# Designing a minibinder against a putative thioesterase

The target is a putative thioesterase from Gammaproteobacteria, and the sequence here may be one domain of it. Its site combines an exposed β-strand with a neighbouring, largely hydrophobic helical surface.

Target sequence: MHTAYIDSYKEIMRVRFRDTDAQGHMFFANYLVFADEVAGNYMRELGFDWSDTAKLPSYVFTVNASCDYIHECHAGDEVEVEVGYEKLGNTSATLGFSMRRVSDGEALAKGSFIQVFVNRDSRKPMPVPDSVRKILNASADKKT

Starting binder, 65 residues: EPLVLISVRARFVDRDTDEVTIKTYEFEVPESQAQDVAAAIADFLGNEYGGTNRIRLTFDFTPLN

Backbone model:
Amino acid sequence: MHTAYIDSYKEIMRVRFRDTDAQGHMFFANYLVFADEVAGNYMRELGFDWSDTAKLPSYVFTVNASCDYIHECHAGDEVEVEVGYEKLGNTSATLGFSMRRVSDGEALAKGSFIQVFVNRDSRKPMPVPDSVRKILNASADKKT
Amino acid sequence: EPLVLISVRARFVDRDTDEVTIKTYEFEVPESQAQDVAAAIADFLGNEYGGTNRIRLTFDFTPLN
Repeated sequence: MHTAYIDSYKEIMRVRFRDTDAQGHMFFANYLVFADEVAGNYMRELGFDWSDTAKLPSYVFTVNASCDYIHECHAGDEVEVEVGYEKLGNTSATLGFSMRRVSDGEALAKGSFIQVFVNRDSRKPMPVPDSVRKILNASADKKT
Repeated sequence: EPLVLISVRARFVDRDTDEVTIKTYEFEVPESQAQDVAAAIADFLGNEYGGTNRIRLTFDFTPLN
């Protein structure tokens, strides 16, 4: 069963030649890079303006990254990257991701990041910011 | 310079037999290098084992000192 996301965000990314090895296969490192980039864009929608560190709701420290490499992909492929929170704890969260090739629907990779939210001034773990936790309210409001 | 322990758990599944092999690695690196080292590990393991195996990698990043 596919892991259910509380809320999700999708973006299509094109694999470039620079993302691939000499045989045209996407480097394993770049699956996580694609996931991280889309995760960052999603979190910007949740109040994390990475360009203005003084206004961030918190720092975010990734304590765990996991990736299941399912299928190769090549330069020129378009990859749909979906990210979404699978779990919100007190000071931590699990942000899941999945990647699918647009042309044929092939599953390419899936995994997660475990994040710890850290107070910008004290540098200690803090509760998940309200800007992130509000996704629970949006999900509940969609039920009739 | 602050150090980070990178703990890597690599799960290999043989494409023909479905046999599972687990390998683990640990590296202590400067915090500023942690992402680049993790990327290099992923690329090395993918190149070395990805032809004959499906691979799952899990990285834990533990600050030291």

The binder's strand 3 pairs with the target strand from V63 to Y69, while its helix 1 rests against target F27, F28 and A29. All structures and outcomes here are computed predictions, not laboratory measurements.

Replacements always refer to the binder. Each mutant is built on the current lead, the best design so far, and compared with it.

## Strand 3 and the adjoining helix

Problem: What does I55V+T58D, on strand 3, do to the starting design?

Solution: Predicted binding is stronger, and this mutant becomes the current lead. The smaller V55 still lies against target F28 and Y69, and D58 hydrogen-bonds to target S66 as threonine did. Binder F59 gains a backbone hydrogen bond to target N64. Neither replacement can be credited alone.

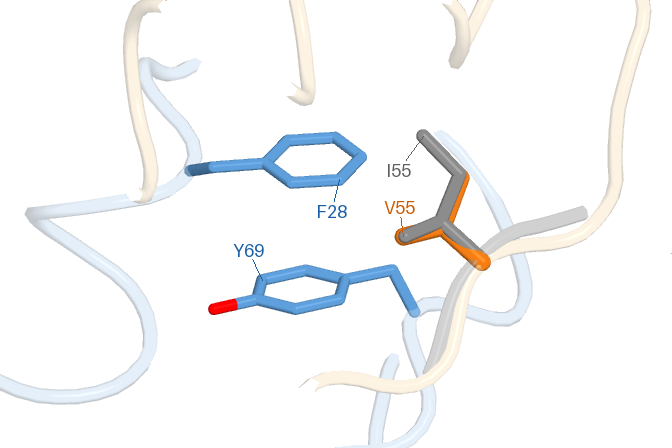
I55V beside target F28 and Y69, with the old side chain gray, the new one orange and target residues blue. In every panel, a dashed line is a polar contact in that particular model; the text goes by what most predictions agree on, which may be fewer bonds.

Problem: How does R15Y+V55L, which alters a loop and strand 3, compare?

Solution: It is inferior by the score. L55 keeps valine's contacts, but position 15 loses its faint touch on target I70, and binder R56 loses its salt bridge to target D68. Either replacement could be responsible.

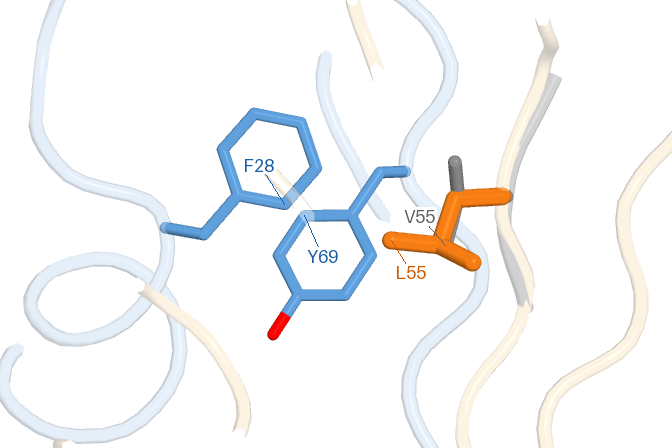
V55L beside target F28 and Y69.

Problem: What follows from A42N+V55M+F59Y, spanning helix and strand?

Solution: Predicted binding is far weaker, with no reliable placement of the binder. In the current lead, A42 and V55 both touch target F28, and F59 pairs with target A65. Larger side chains may crowd this region, though their effects cannot be separated.

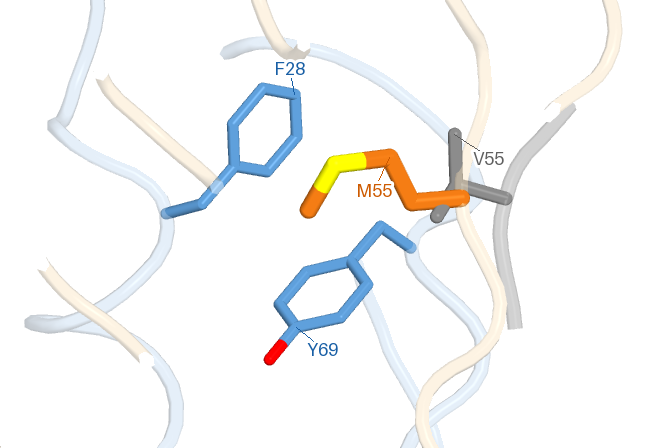
V55M with target F28 and Y69.

Problem: What does the strand replacement F59Q do alone?

Solution: It is predicted to diminish binding greatly, leaving the complex uncertain. F59 bonds to target N64 and A65 through its backbone, which glutamine could also do. This suggests that the hydrophobic ring matters, perhaps by holding the strand in position.

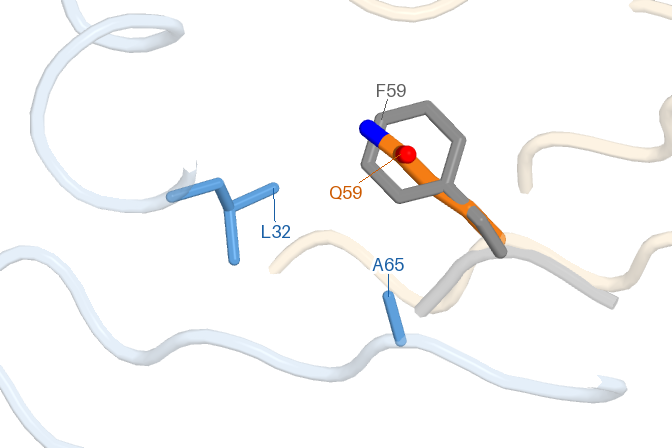
F59Q near target L32 and A65.

Problem: How does A39S+D58N+F59M fare across helix and strand?

Solution: Predicted binding is weaker. S39 only grazes target A29, as alanine did, and N58 moves its hydrogen bond from target S66 to N64. M59 preserves the backbone bonds, and binder A42 gains contact with target A29. These shifts do not clearly explain the decline.

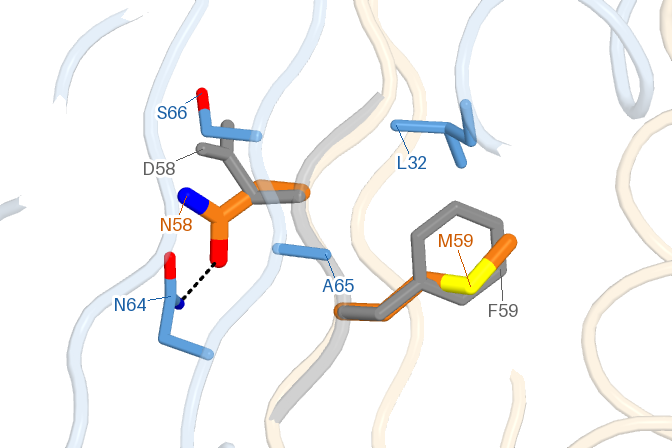
F59M and D58N with target L32, N64, A65 and S66.

## The helix face and the paired strand

Problem: What is the effect of A39L in helix 1?

Solution: It is predicted to boost binding and is carried forward. Alanine scarcely reaches target A29, whereas leucine nestles against target A29, L32 and V33. Burying this hydrophobic patch is the likely source of the gain.

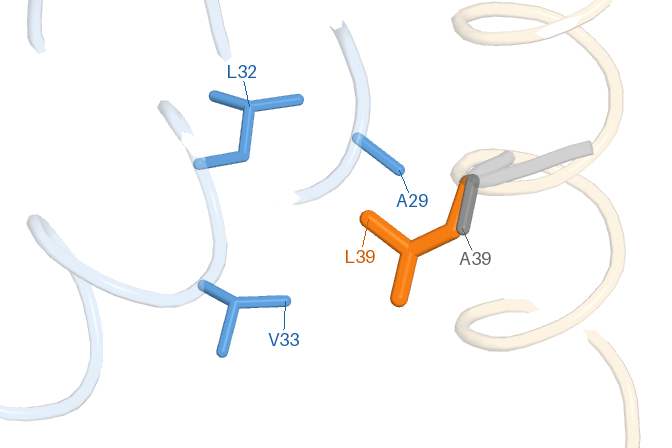
A39L with target A29, L32 and V33.

Problem: How does F61W, toward the end of strand 3, affect the design?

Solution: The mutant is inferior by the score. Tryptophan retains phenylalanine's packing and backbone bond with target V63, and also reaches target T62, N64 and A65. Broader contact brings no benefit here, and the contacts do not reveal why.

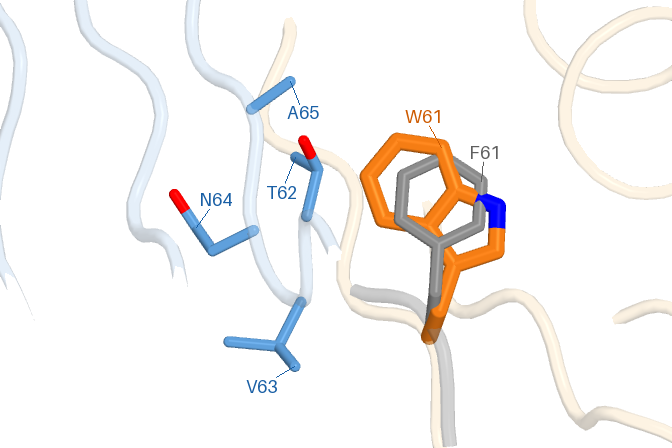
F61W alongside target T62, V63, N64 and A65.

Problem: What happens when strand 3 carries R56Y+D58L+F59M?

Solution: Predicted binding is much weaker, and no dependable binding mode emerges. In the current lead, R56 rests on target D68 and D58 on target S66. Leucine may suit that polar surface poorly, and losing the F59 ring may add to the cost.

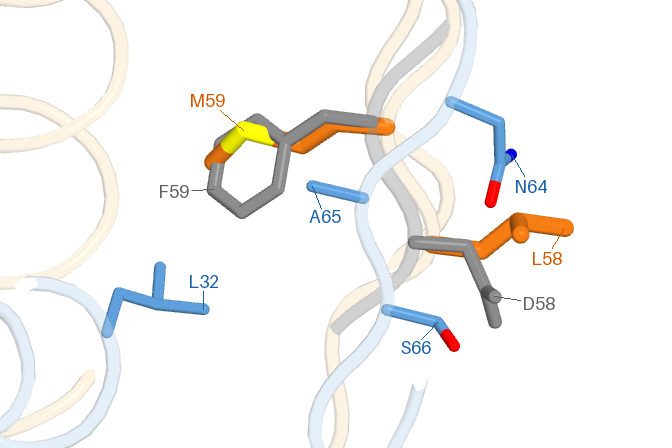
F59M and D58L, overlaid on the earlier design's pose, near target L32, N64, A65 and S66.

Problem: How do the neighbouring helix replacements A42I+D43L perform?

Solution: They are predicted to diminish binding sharply. D43 hydrogen-bonds to the backbone of target F28 and A29, which a leucine side chain cannot do, and L43 touches only target F27. I42 adds contact with target A29, but binder L39 loses target L32 and V33. Missing hydrogen bonds, extra bulk or both may displace the helix.

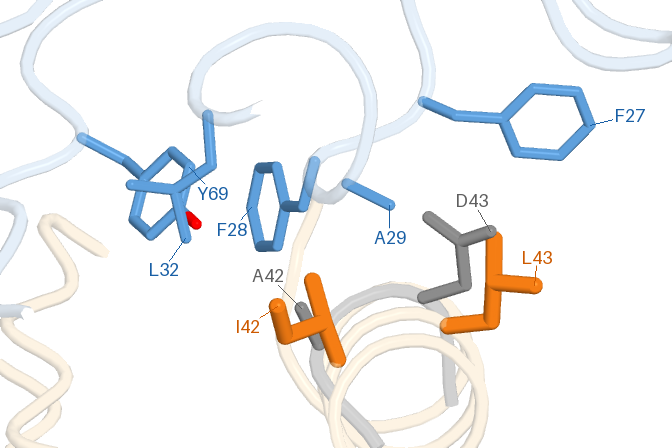
A42I and D43L with target F27, F28, A29, L32 and Y69.

Problem: What about A42I+R56L, in the helix and strand respectively?

Solution: This mutant is far inferior by the score, and its position on the target is unresolved. Isoleucine may be too large where A42 meets target F28, while leucine offers acidic target D68 none of arginine's polarity. Neither effect is isolated.

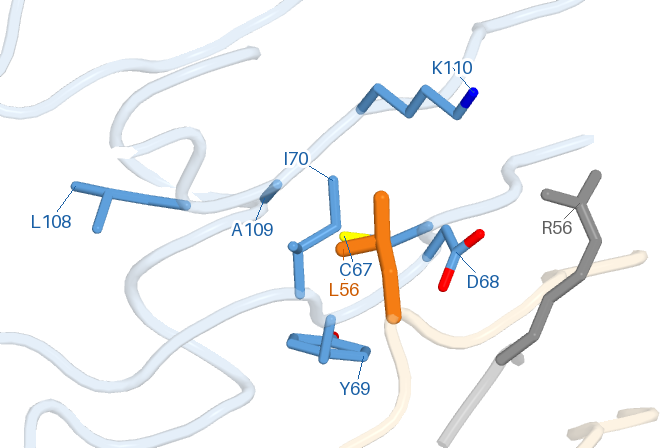
R56L, superimposed on the earlier design's pose, near target C67, D68, Y69 and I70.

Problem: What results from Q35W+D43N+R56Y, across helix 1 and strand 3?

Solution: Predicted binding is stronger, and all three replacements enter the current lead. Where Q35 merely brushes target D36, the broad W35 ring lies against target L32, D36 and F113. N43 keeps aspartate's hydrogen bonds, so these appear not to require a charge. Y56 extends from target D68 across C67 and S66, and binder D58 gains a hydrogen bond to target N64. The added aromatic packing plausibly helps, but the credit belongs to the set.

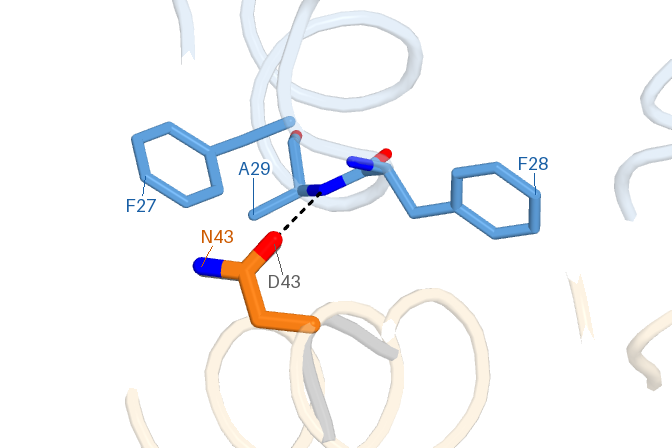
D43N beside target F27, F28 and A29.

## Around the middle of strand 3

Problem: Does lengthening an acidic side chain through D58E matter?

Solution: Predicted binding is essentially unchanged, so the current lead keeps D58. Glutamate makes the same hydrogen bond to target N64 and the same contact with target S66, suggesting that either length fits.

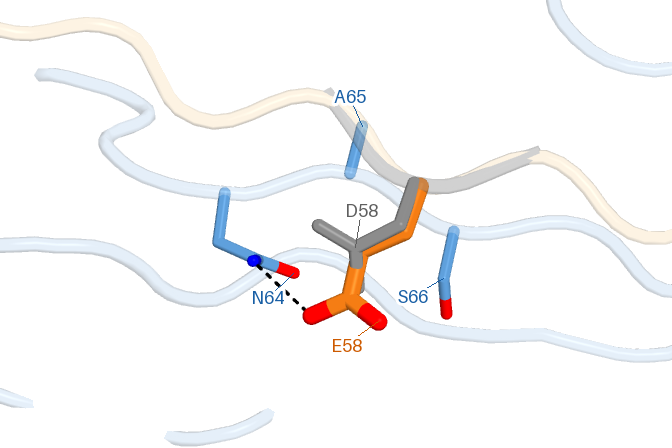
D58E with target N64, A65 and S66.

Problem: How does the strand respond to F59G+F61I?

Solution: The mutant is far inferior by the score. Backbone bonds persist at both positions, although I61 loses phenylalanine's contact with target N64. Glycine removes a hydrophobic side chain and generally destabilizes strands, a plausible cause, but isoleucine may share the blame.

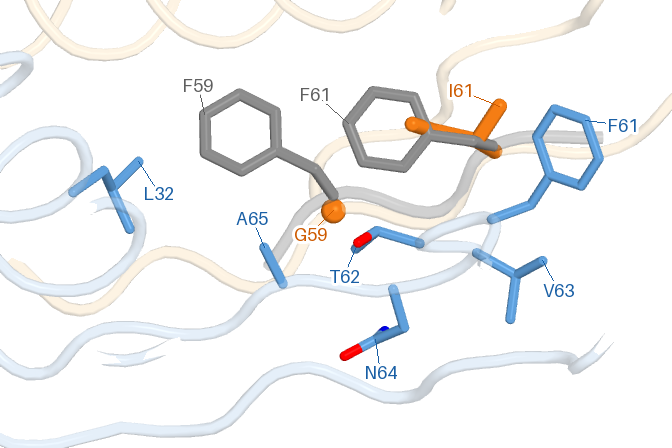
Binder F61I and F59G with target L32 and target F61 through A65.

Problem: Where does the helix and strand combination L39F+Y56L+D58E stand?

Solution: Predicted binding is weaker. F39 touches the same patch as leucine, but binder W35 trades target L32 and D36 for T62. L56 retains target D68 while losing S66 and C67. Since D58E alone is neutral, the other replacements are the likelier causes.

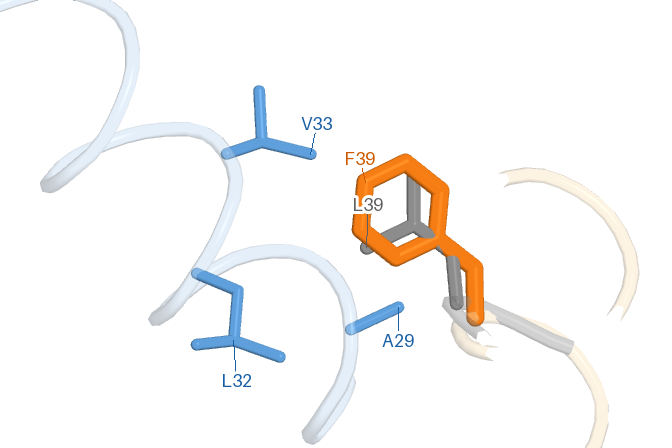
L39F with target A29, L32 and V33.

Problem: What does F59E do on its own?

Solution: It is predicted to diminish binding severely, and the binder has no trustworthy placement. As with glutamine, a polar side chain, here also charged, may fail to support the pairing that F59 makes with target N64 and A65.

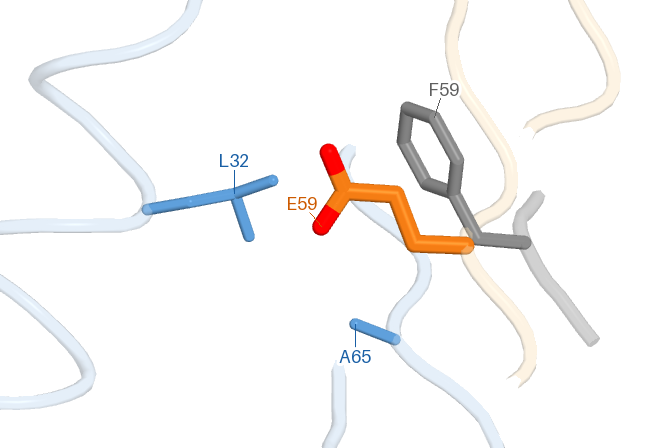
F59E near target L32 and A65.

Problem: How does L57F+F59Y+D60P, all on strand 3, compare?

Solution: Predicted binding is far weaker, with no credible complex. In the current lead, L57 pairs with target C67 and touches target Y69, while D60 hydrogen-bonds to target N64. Proline lacks that polar side chain and tends to disrupt strands, though the added bulk at 57 or hydroxyl at 59 could also interfere.

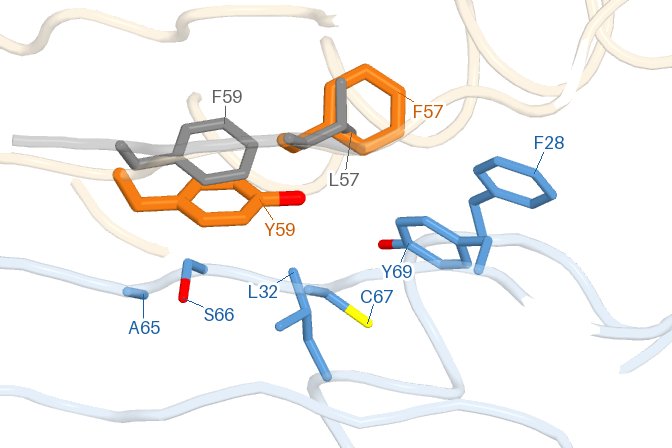
F59Y and L57F, placed on the earlier design's pose, near target F28, L32, A65, C67 and Y69.

## The whole interface

The best design carries Q35W+A39L+D43N+I55V+R56Y+T58D. It is far superior to the start by the score, and its interface is predicted with confidence.

Final sequence: EPLVLISVRARFVDRDTDEVTIKTYEFEVPESQAWDVALAIANFLGNEYGGTNRVYLDFDFTPLN

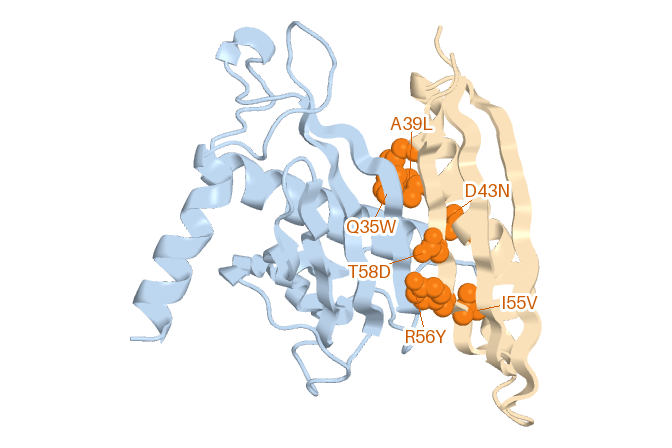
The final complex, with the target pale blue, the binder pale orange and side chains that differ from the start as orange spheres.

The predictions favor a binder strand whose backbone at 55, 57, 59 and 61 pairs with target Y69, C67, A65 and V63. The favored side chains there are hydrophobic: valine at 55, leucine at 57 and phenylalanine at 59 and 61, with the clearest evidence at 59. On the strand's other face, the best design sets R54 and Y56 against target D68, and D58 and D60 against target N64. Either acidic residue serves at 58.

On the binder's helix, the predictions favor leucine at 39 to cover target A29, L32 and V33. Combined replacements also point to tryptophan at 35, a small residue at 42, and a hydrogen-bond acceptor such as asparagine or aspartate at 43.

They argue most directly against glutamine or glutamate at 59 and tryptophan at 61. With less certainty, they also disfavor bulk at 42, leucine at 43, 56 or 58, and glycine or proline within the paired stretch of the strand.